Client: What surface of the target does this binder cover?

Consultant: A mostly helical patch on a cytokinin riboside 5'-monophosphate phosphoribohydrolase from Pseudomonadota, with nonpolar side chains in the middle and charged ones around the rim. The structures and binding changes we discuss are computed predictions, not observations.

Client: The target sequence is: MNKNNNKKSIFPSAHDDLQEAKLNQLTHSSYSLAYADDDFLLRDELRAVRLQLEWLKPDMILQEHDIHSTVVIFGGARFSDPEKCHESDPSKQAKCLENSRYYPIARTLAQRITELSLEHKGQEYVIVTGGGPGIMEAANRGATDVGGKSVGLNIVLPKEQQPNPYITPELCFQFHYFAMRKMHFLKRACGLVAFPGGFGTLDELFETLTLIQTKKIKPVPVILINKSYWQNLINFDFLVEQGAICPEDAKLISWAETAEEAYGLLDQHWREQH

The starting design, a 71-residue minibinder, is: LTSEEILDILIEFYEMYKEDEDVGSQLLTIIAELARTKDKDDLDQFINMFGYFFGQEEVADKLKEYIKENE

Structure prediction before any mutation:
């Protein structure tokens, strides 16, 4: 093996060239280095370059932090911290408390998964979310509660999405390209937990199930929280009865009601994999 | 994959898809990952996911066949 291939030349690096170019007196943007020219990089003709950067940047940073496997947690953005219900209009507090029942479950599950992650030096079972509020925040917060790292894979949306404050700052990424974000959710995934949620949660869940069914990715445990919610929404037995999916496809899903149940299913699966 | 094998794949895919703007614009990402990825399972996963999420499953299948033929 030749380690000299990782060694930079004694000639200037791109970083050194960028510093030298900044010292020159320039009057036109055409003189700036192409990789430091934001207006140039945003041209339609450079889309392929931006796609490449959205793949490389999170992948390389996750590798630099030695993150080998992740646990993906999806769930509704509206299922907030119950403690925040006291800040709501009194006429809305009962609904808020009802809707907030999943937040502690996600937070506790993330704490337990992260405790296992820390036993593996924070290199395995790292929590990843879409970086938004509600269940995603609860999951990132649970990792912080026990001193672990977590990842946020955010999308660009006007005024509707901000990273929650519990994502590890150096692992908080933003995507313009939804396809690249979805690929990063799955590249390192060793488990997926879906809490009740809306269309975004359903989208991520069914894409994952489709990819497993069609053997585009290795099977991972898929845990659905609150069987009643999901069975009122989706009749999986009916899909099997109608021949839309086979019985083996329905077995891709496991059910849990509590953080302890969900963790137990994941832990059992991971122990059997070794 | 060697540099020569990557170049051969690139030339073949360019000739096959040069009139398809979507495939053409996506080739750069494919090439970068072909050149960077060392693990066969990681490469296979990337090709599968890229084909699925970018609507290029035919391209992905052909690429996987070419890689197998050159092993």
């Amino acid at each position: 093996m030749n380690k000299n291939n990782n060694k930079k030349s004694i000639f200037p690096s791109a970083h050194d060239d960028l510093q030298e170019a900044k010292l020159n007196q320039l009057t036109h943007s055409s003189y700036s280095l192409a990789y430091a020219d934001d207006d140039f990089l945003l041209r339609d003709e450079l889309r392929a370059v931006r796609l490449q950067l959205e793949w490389l940047k999170p992948d390389m940073i996750l590798q630099e932090h030695d993150i080998h496997s992740t646990v993906v947690i999806f769930g509704g953005a509206r299922f907030s911290d119950p403690e925040k219900c006291h800040e709501s209009d009194p006429s809305k507090q009962a609904k808020c408390l009802e809707n907030s029942r999943y937040y502690p479950i996600a937070r506790t599950l993330a704490q337990r998964i992260t405790e296992l992650s820390l036993e593996h030096k924070g290199q395995e079972y790292v929590i990843v979310t879409g970086g938004g509020p509600g269940i995603m925040e609860a999951a990132n917060r649970g990792a912080t509660d026990v001193g672990g790292k977590s990842v946020g894979l955010n999308i660009v949306l006007p005024k509707e999405q901000q990273p929650n404050p519990y994502i590890t700052p150096e692992l908080c990424f933003q995507f313009h390209y939804f396809a690249m974000r979805k690929m990063h959710f799955l590249k390192r995934a060793c488990g997926l937990v879906a809490f009740p949620g809306g269309f975004g949660t359903l989208d991520e869940l069914f894409e994952t199930l489709t990819l497993i069914q069609t053997k585009k990715i290795k099977p991972v445990p898929v845990i659905l929280i609150n069987k009643s919610y999901w069975q009122n929404l989706i009749n999986f037995d009916f899909l099997v009865e109608q021949g839309a999916i086979c019985p083996e496809d329905a077995k891709l899903i496991s059910w849990a009601e509590t953080a302890e149940e969900a963790y137990g299913l994941l832990d059992q699966h991971w122990r059997e994999q070794h | 994959l060697t540099s020569e094998e990557i170049l051969d794949i690139l030339i073949e895919f360019y000739e096959m898809y040069k009139e398809d703007e979507d495939v053409g614009s996506q080739l750069l990402t494919i090439i970068a990952e072909l050149a960077r990825t060392k693990d066969k399972d990681d490469l296979d996963q990337f090709i599968n996911m890229f084909g699925y999420f970018f609507g290029q499953e035919e391209v992905a299948d052909k690429l996987k066949e070419y890689i197998k033929e050159n092993e």

How do they meet?

Consultant: The binder's second helix runs along the target's R47 to D59. Its third helix lies against the target's A179 to K187 and reaches T210, L211, K216 and I217. This design is our initial reference.

Client: Would L28→M hurt how the binder sticks to the target?

Consultant: No, the prediction shows no real effect. In the second helix, leucine rests against the target's A48 and V49, while methionine keeps only A48. Elsewhere, the binder's Q45 picks up the target's I217. The reference keeps L28.

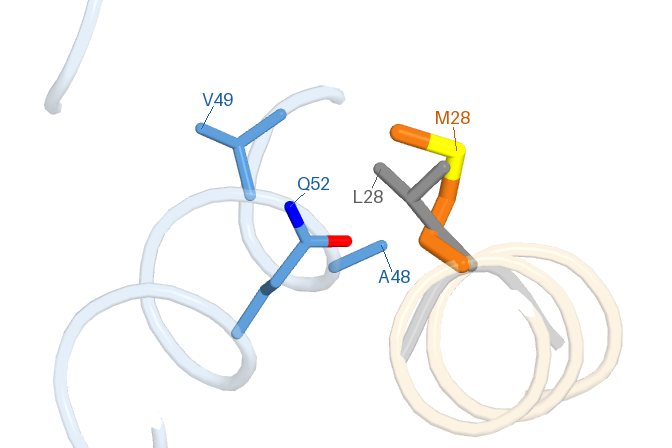
L28→M beside the target's A48, V49 and Q52, with the old side chain gray, the new one orange and target residues blue. These views use one predicted model apiece and draw its polar contacts as dashes; the discussion ignores those that don't recur across predictions.

Client: Is the variant with S25→D and F50→M an upgrade or a downgrade?

Consultant: A predicted upgrade, and it becomes the reference. Serine's hydrogen bond to the target's R47 gives way to an aspartate salt bridge, plus packing against A48. In the third helix, flexible methionine reaches the target's M180 and M183, where phenylalanine met only M183. The binder's D22 also pairs with R47, and its Q45 and Y52 gain the target's I217 and E207 respectively. Either substitution could be responsible.

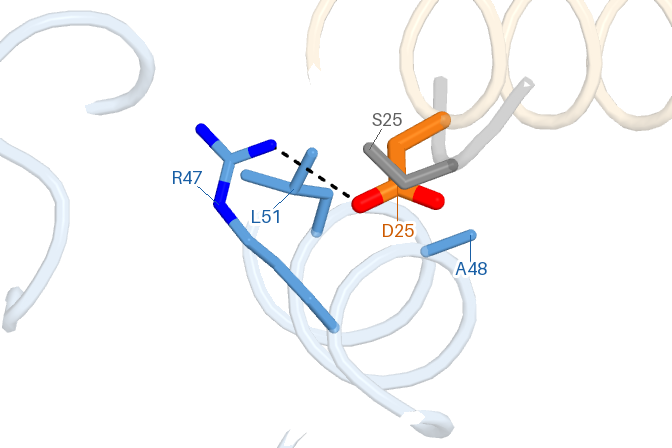
S25→D with the target's R47, A48 and L51.

Client: Suppose T29→V were introduced. What would happen to binding?

Consultant: It is predicted to improve, so valine is carried forward. Threonine lies against the target's Q52, and valine adds L51. The two are similar in shape, but valine has a methyl in place of the hydroxyl, which probably suits the neighboring leucine better.

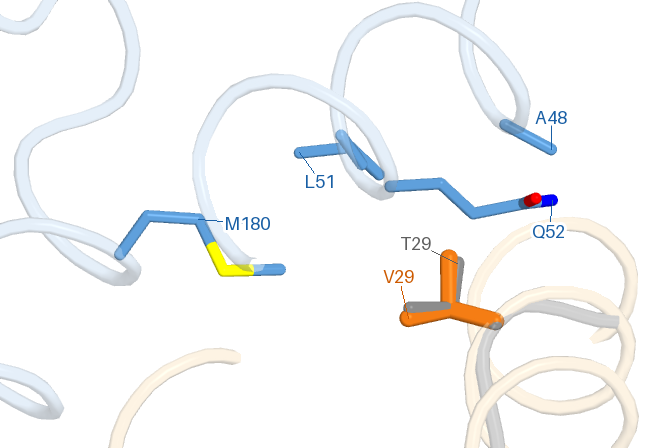
T29→V among the target's A48, L51, Q52 and M180.

Client: Hypothetically, would S3→A, E4→D, G24→A and Q26→I together make binding worse or better?

Consultant: Better, by the prediction, and all four join the reference. None of these positions, in the first and second helices, has a lasting target contact before or after, so contacts don't explain the gain. Alanine in place of glycine may steady the second helix, but that is conjecture.

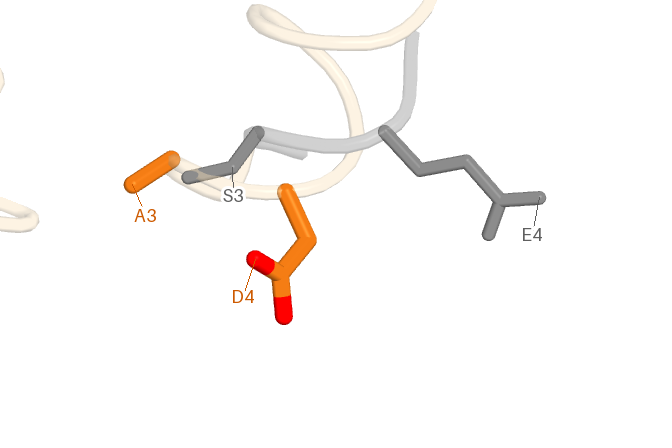
S3→A and E4→D, with no target residue near enough to draw.

Client: Would you expect D25→A with D61→H to destabilize the complex?

Consultant: Yes, it is likely destabilized, and the reference stands. Alanine still touches the target's A48 but gives up both packing and charge pairing with R47. In the fourth helix, histidine loses the aspartate's salt bridge to the target's K216. Removing two acids from basic partners plausibly explains the drop, though their shares are unknown.

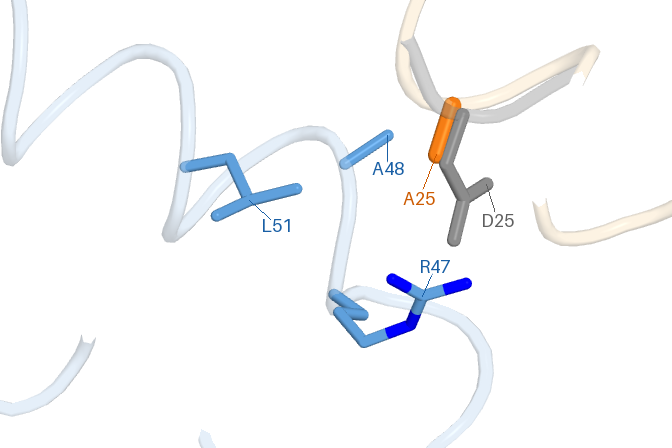
D25→A near the target's R47, A48 and L51.

Client: Would R36→Y together with Y52→L hurt binding?

Consultant: Yes, it's predicted to hurt badly, so neither is kept. At position 36, tyrosine retains the target's L56, adds M60 and hydrogen bonds to Q63, but forfeits arginine's salt bridge with D59. At 52, the smaller leucine holds the target's L211 and lets go of E207 and T210. The new contacts apparently cannot make up for the lost charge pair, the lost ring, or both.

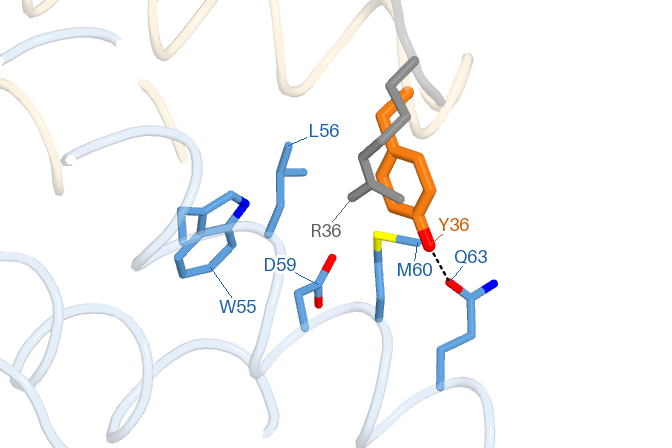
R36→Y with the target's W55, L56, D59, M60 and Q63.

Client: Is the D22→Q and F46→L variant an upgrade or a downgrade?

Consultant: A computed downgrade, leaving the reference unchanged. Neutral glutamine only grazes the target's R47, where aspartate formed a salt bridge. In the third helix, phenylalanine spans the target's W55 and M183, whereas leucine reaches W55 alone. Both losses could contribute.

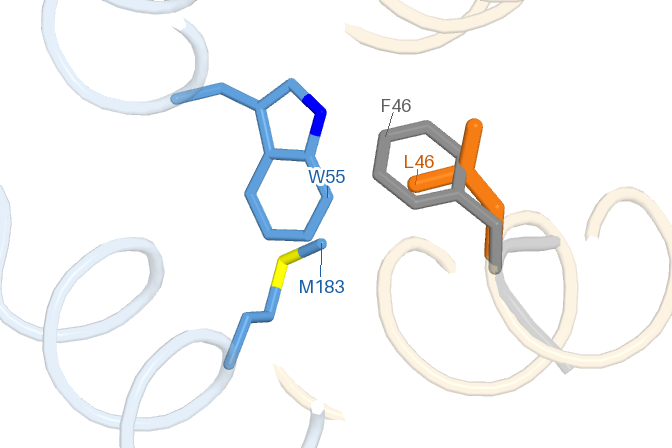
F46→L beside the target's W55 and M183.

Client: Suppose Q45→G were introduced. What then?

Consultant: Probably little change in predicted binding, and Q45 stays. From the third helix, glutamine leans on the target's I217 and hydrogen bonds to the K218 backbone, while glycine merely brushes K216. I infer that those loop contacts are worth little, perhaps because water competes well for polar groups at the rim.

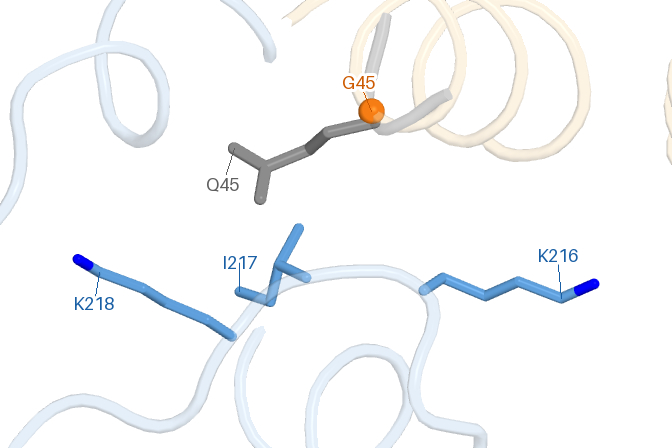
Q45→G near the target's K216, I217 and K218.

Client: Hypothetically, would V29→L make this binder worse or better?

Consultant: Neither, as modelled, so valine remains. In the current reference it touches the target's L51, and the longer leucine adds A48. However, the binder's L28 loses A48 and its A32 loses the target's Q52. The extra bulk seems only to redistribute the packing.

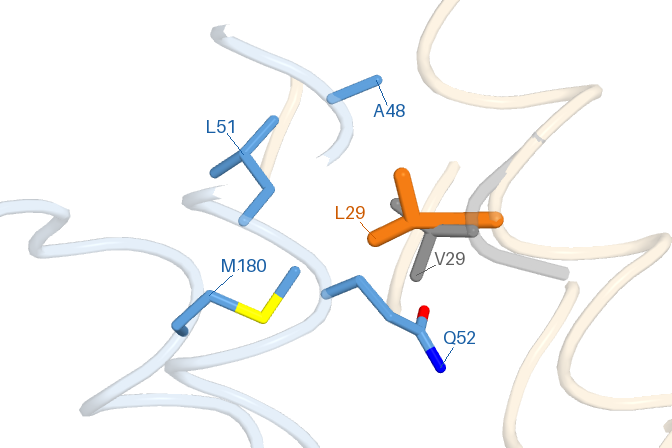
V29→L among the target's A48, L51, Q52 and M180.

Client: Would you expect E21→Q with L34→F to destabilize the complex?

Consultant: No, it is predicted to be stabilized, and this is the new reference. Glutamate hardly meets the target's R47, whereas glutamine hydrogen bonds to the backbone of the target's D44. Shedding a negative charge may ease the approach to that acidic loop. Position 34, also in the second helix, holds no steady target contact either way, and elsewhere the binder's D42 gains a salt bridge with the target's K187. Neither substitution can be credited alone.

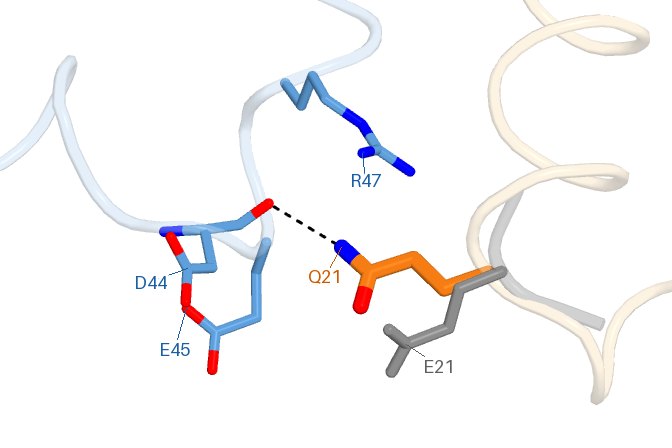
E21→Q by the target's D44, E45 and R47.

Client: Would E33→K hurt how the binder sticks?

Consultant: Yes, it's predicted to hurt, and E33 is retained. Glutamate lies against the target's W55 and hydrogen bonds to it, despite sitting near the like-charged D59. Lysine keeps the packing, loses the hydrogen bond and brings its positive charge near the target's K187. Reversing the charge appears to swap one repulsion for another while sacrificing an acceptor for the tryptophan.

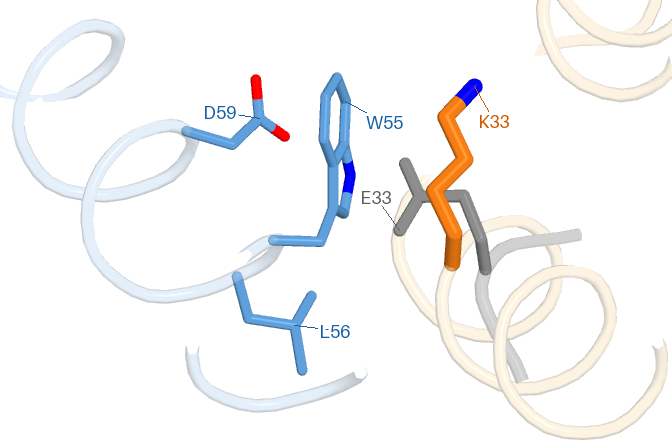
E33→K with the target's W55, L56 and D59.

Client: Is the D22→N and M50→Q variant an upgrade or a downgrade?

Consultant: A large predicted downgrade, so it is dropped. Asparagine resembles aspartate in shape but lacks its charge, and the salt bridge to the target's R47 fades to a glancing touch. Glutamine keeps the target's M183 but loses M180, and puts a polar amide in a greasy spot, which is probably costly. The binder's Q21 also loses its bond to the target's D44.

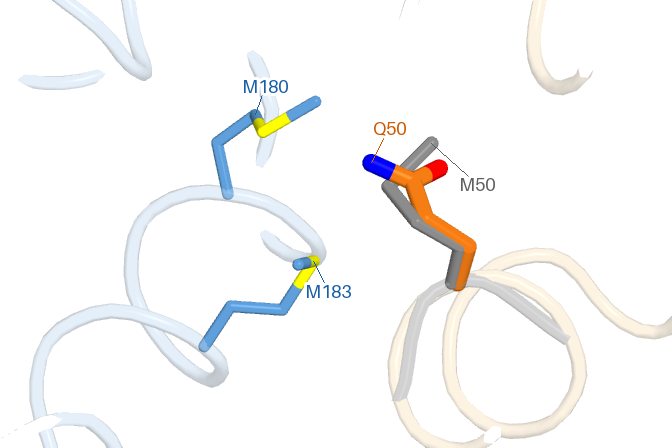
M50→Q next to the target's M180 and M183.

Client: Suppose V59→A were introduced into the binder. What would happen?

Consultant: Little change is expected, and the reference keeps valine. Neither side chain at this fourth-helix position steadily touches the target. The bond from the binder's Q21 to the target's D44 disappears here too, suggesting that it is fragile and not essential.

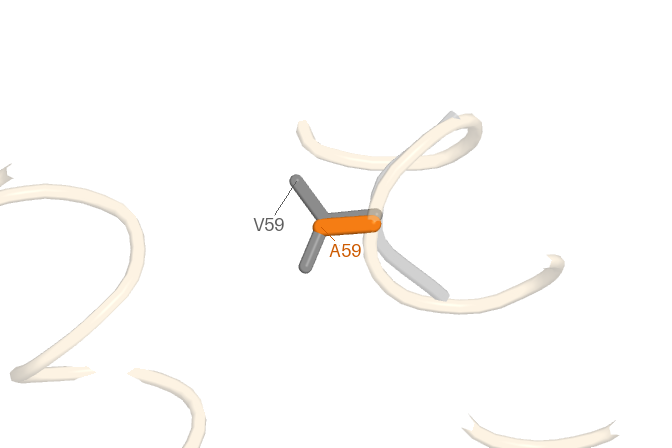
V59→A, with no target residue within drawing range.

Client: Hypothetically, would N48→T, M49→Q, F53→I and K64→E make binding worse or better?

Consultant: Far worse in the prediction, and none is adopted. Phenylalanine at 53 nestles among the target's A179, K182, M183, L186, E207 and L211, and isoleucine reaches only the first three. Threonine still touches the target's K216 but loses asparagine's hydrogen bond to its backbone. Glutamine at 49 keeps the target's M183 and I217, though it is more polar than methionine. The binder's Q21 and Q45 lose their contacts too. Glutamate at 64 removes a like charge near K216, but any benefit is evidently outweighed.

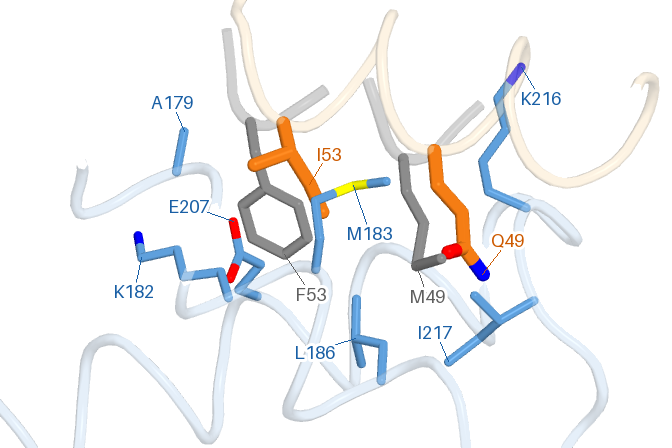
F53→I and M49→Q with the target's A179, K182, M183, L186, E207, K216 and I217.

Client: Would you expect D42→E, F46→I, N48→Y and F53→I to destabilize the complex?

Consultant: Yes, severely, as computed, so the reference holds. The longer glutamate loses the salt bridge to the target's K187. Isoleucine at 46 keeps the target's W55 but misses M183, tyrosine touches K216 without the backbone bond, and isoleucine at 53 again loses L186, E207 and L211. The binder's Q45 and Y52 also shed contacts. Both variants with I53 fare badly, hinting that the ring matters, but both also replace N48.

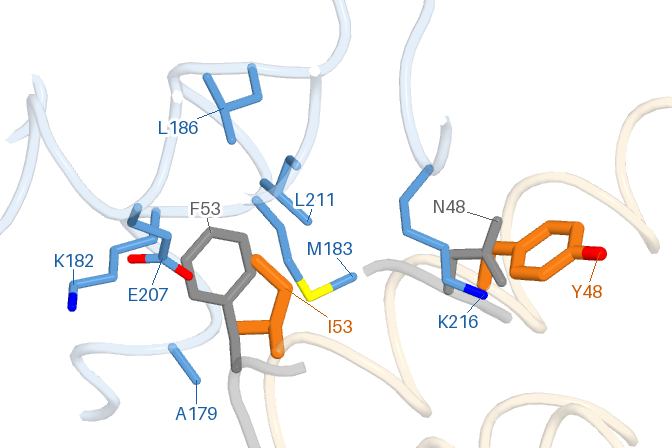
F53→I and N48→Y with the target's A179, K182, M183, L186, E207, L211 and K216.

Client: Would D25→E with M50→F hurt binding?

Consultant: Yes, it's predicted to hurt, and both are left out. Glutamate preserves the salt bridge to the target's R47 and the packing on R47 and A48, while phenylalanine here touches M180 and M183 just as methionine does. The visible losses are nearby: the binder's D22 parts from R47, and its Q21 from the target's D44. The longer acid or the stiffer ring may shift the fit.

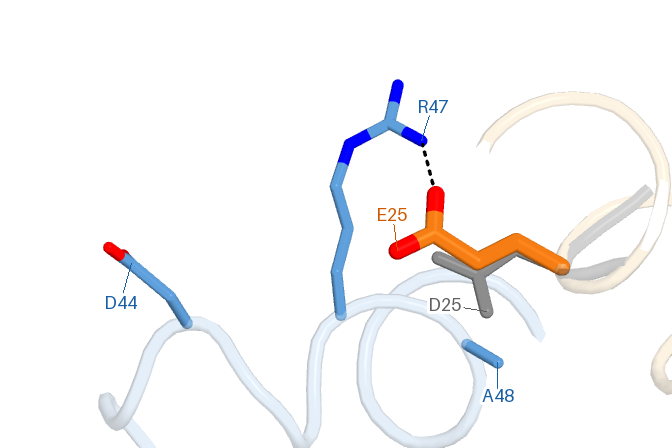
D25→E near the target's D44, R47 and A48.

Client: Which design comes out best overall?

Consultant: The reference carrying S3→A, E4→D, E21→Q, G24→A, S25→D, Q26→I, T29→V, L34→F and F50→M. It is predicted to bind far better than the start, with a confidently modelled interface.

Its sequence is: LTADEILDILIEFYEMYKEDQDVADILLVIIAEFARTKDKDDLDQFINMMGYFFGQEEVADKLKEYIKENE

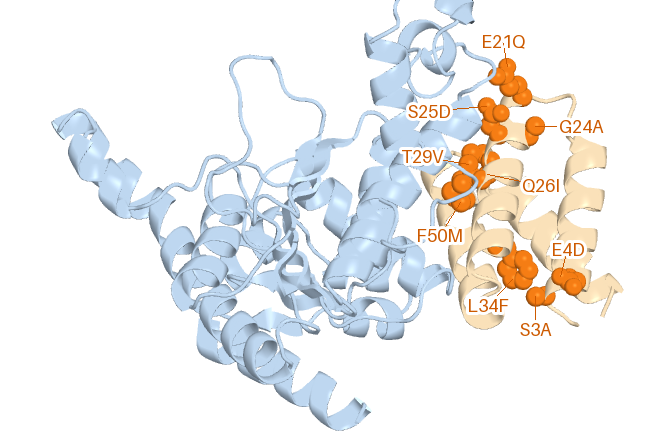
The whole final complex, with the target pale blue, the binder pale orange and side chains that differ from the start as orange spheres.

Client: So what does this target want from a binder?

Consultant: The predictions favor a nonpolar center around the target's M180 and M183, supplied by aromatic F46 and F53 with M49 and M50, and flanked by Y52 against the target's L211. Binder position 29 suits valine or leucine beside the target's L51.

At the rim, they favor short acids at 22 and 25 for the target's R47, E33 for its W55, R36 for its D59, D42 for its K187, and N48 and D61 for its K216. Most of these preferences are inferred from grouped substitutions, while those at 29 and 33 rest on single ones. Binder positions 28, 45 and 59 tolerate the changes tried.

The predictions argue against shrinking the central aromatics, putting polar groups in place of the methionines, neutralizing the paired charges, or placing lysine at 33.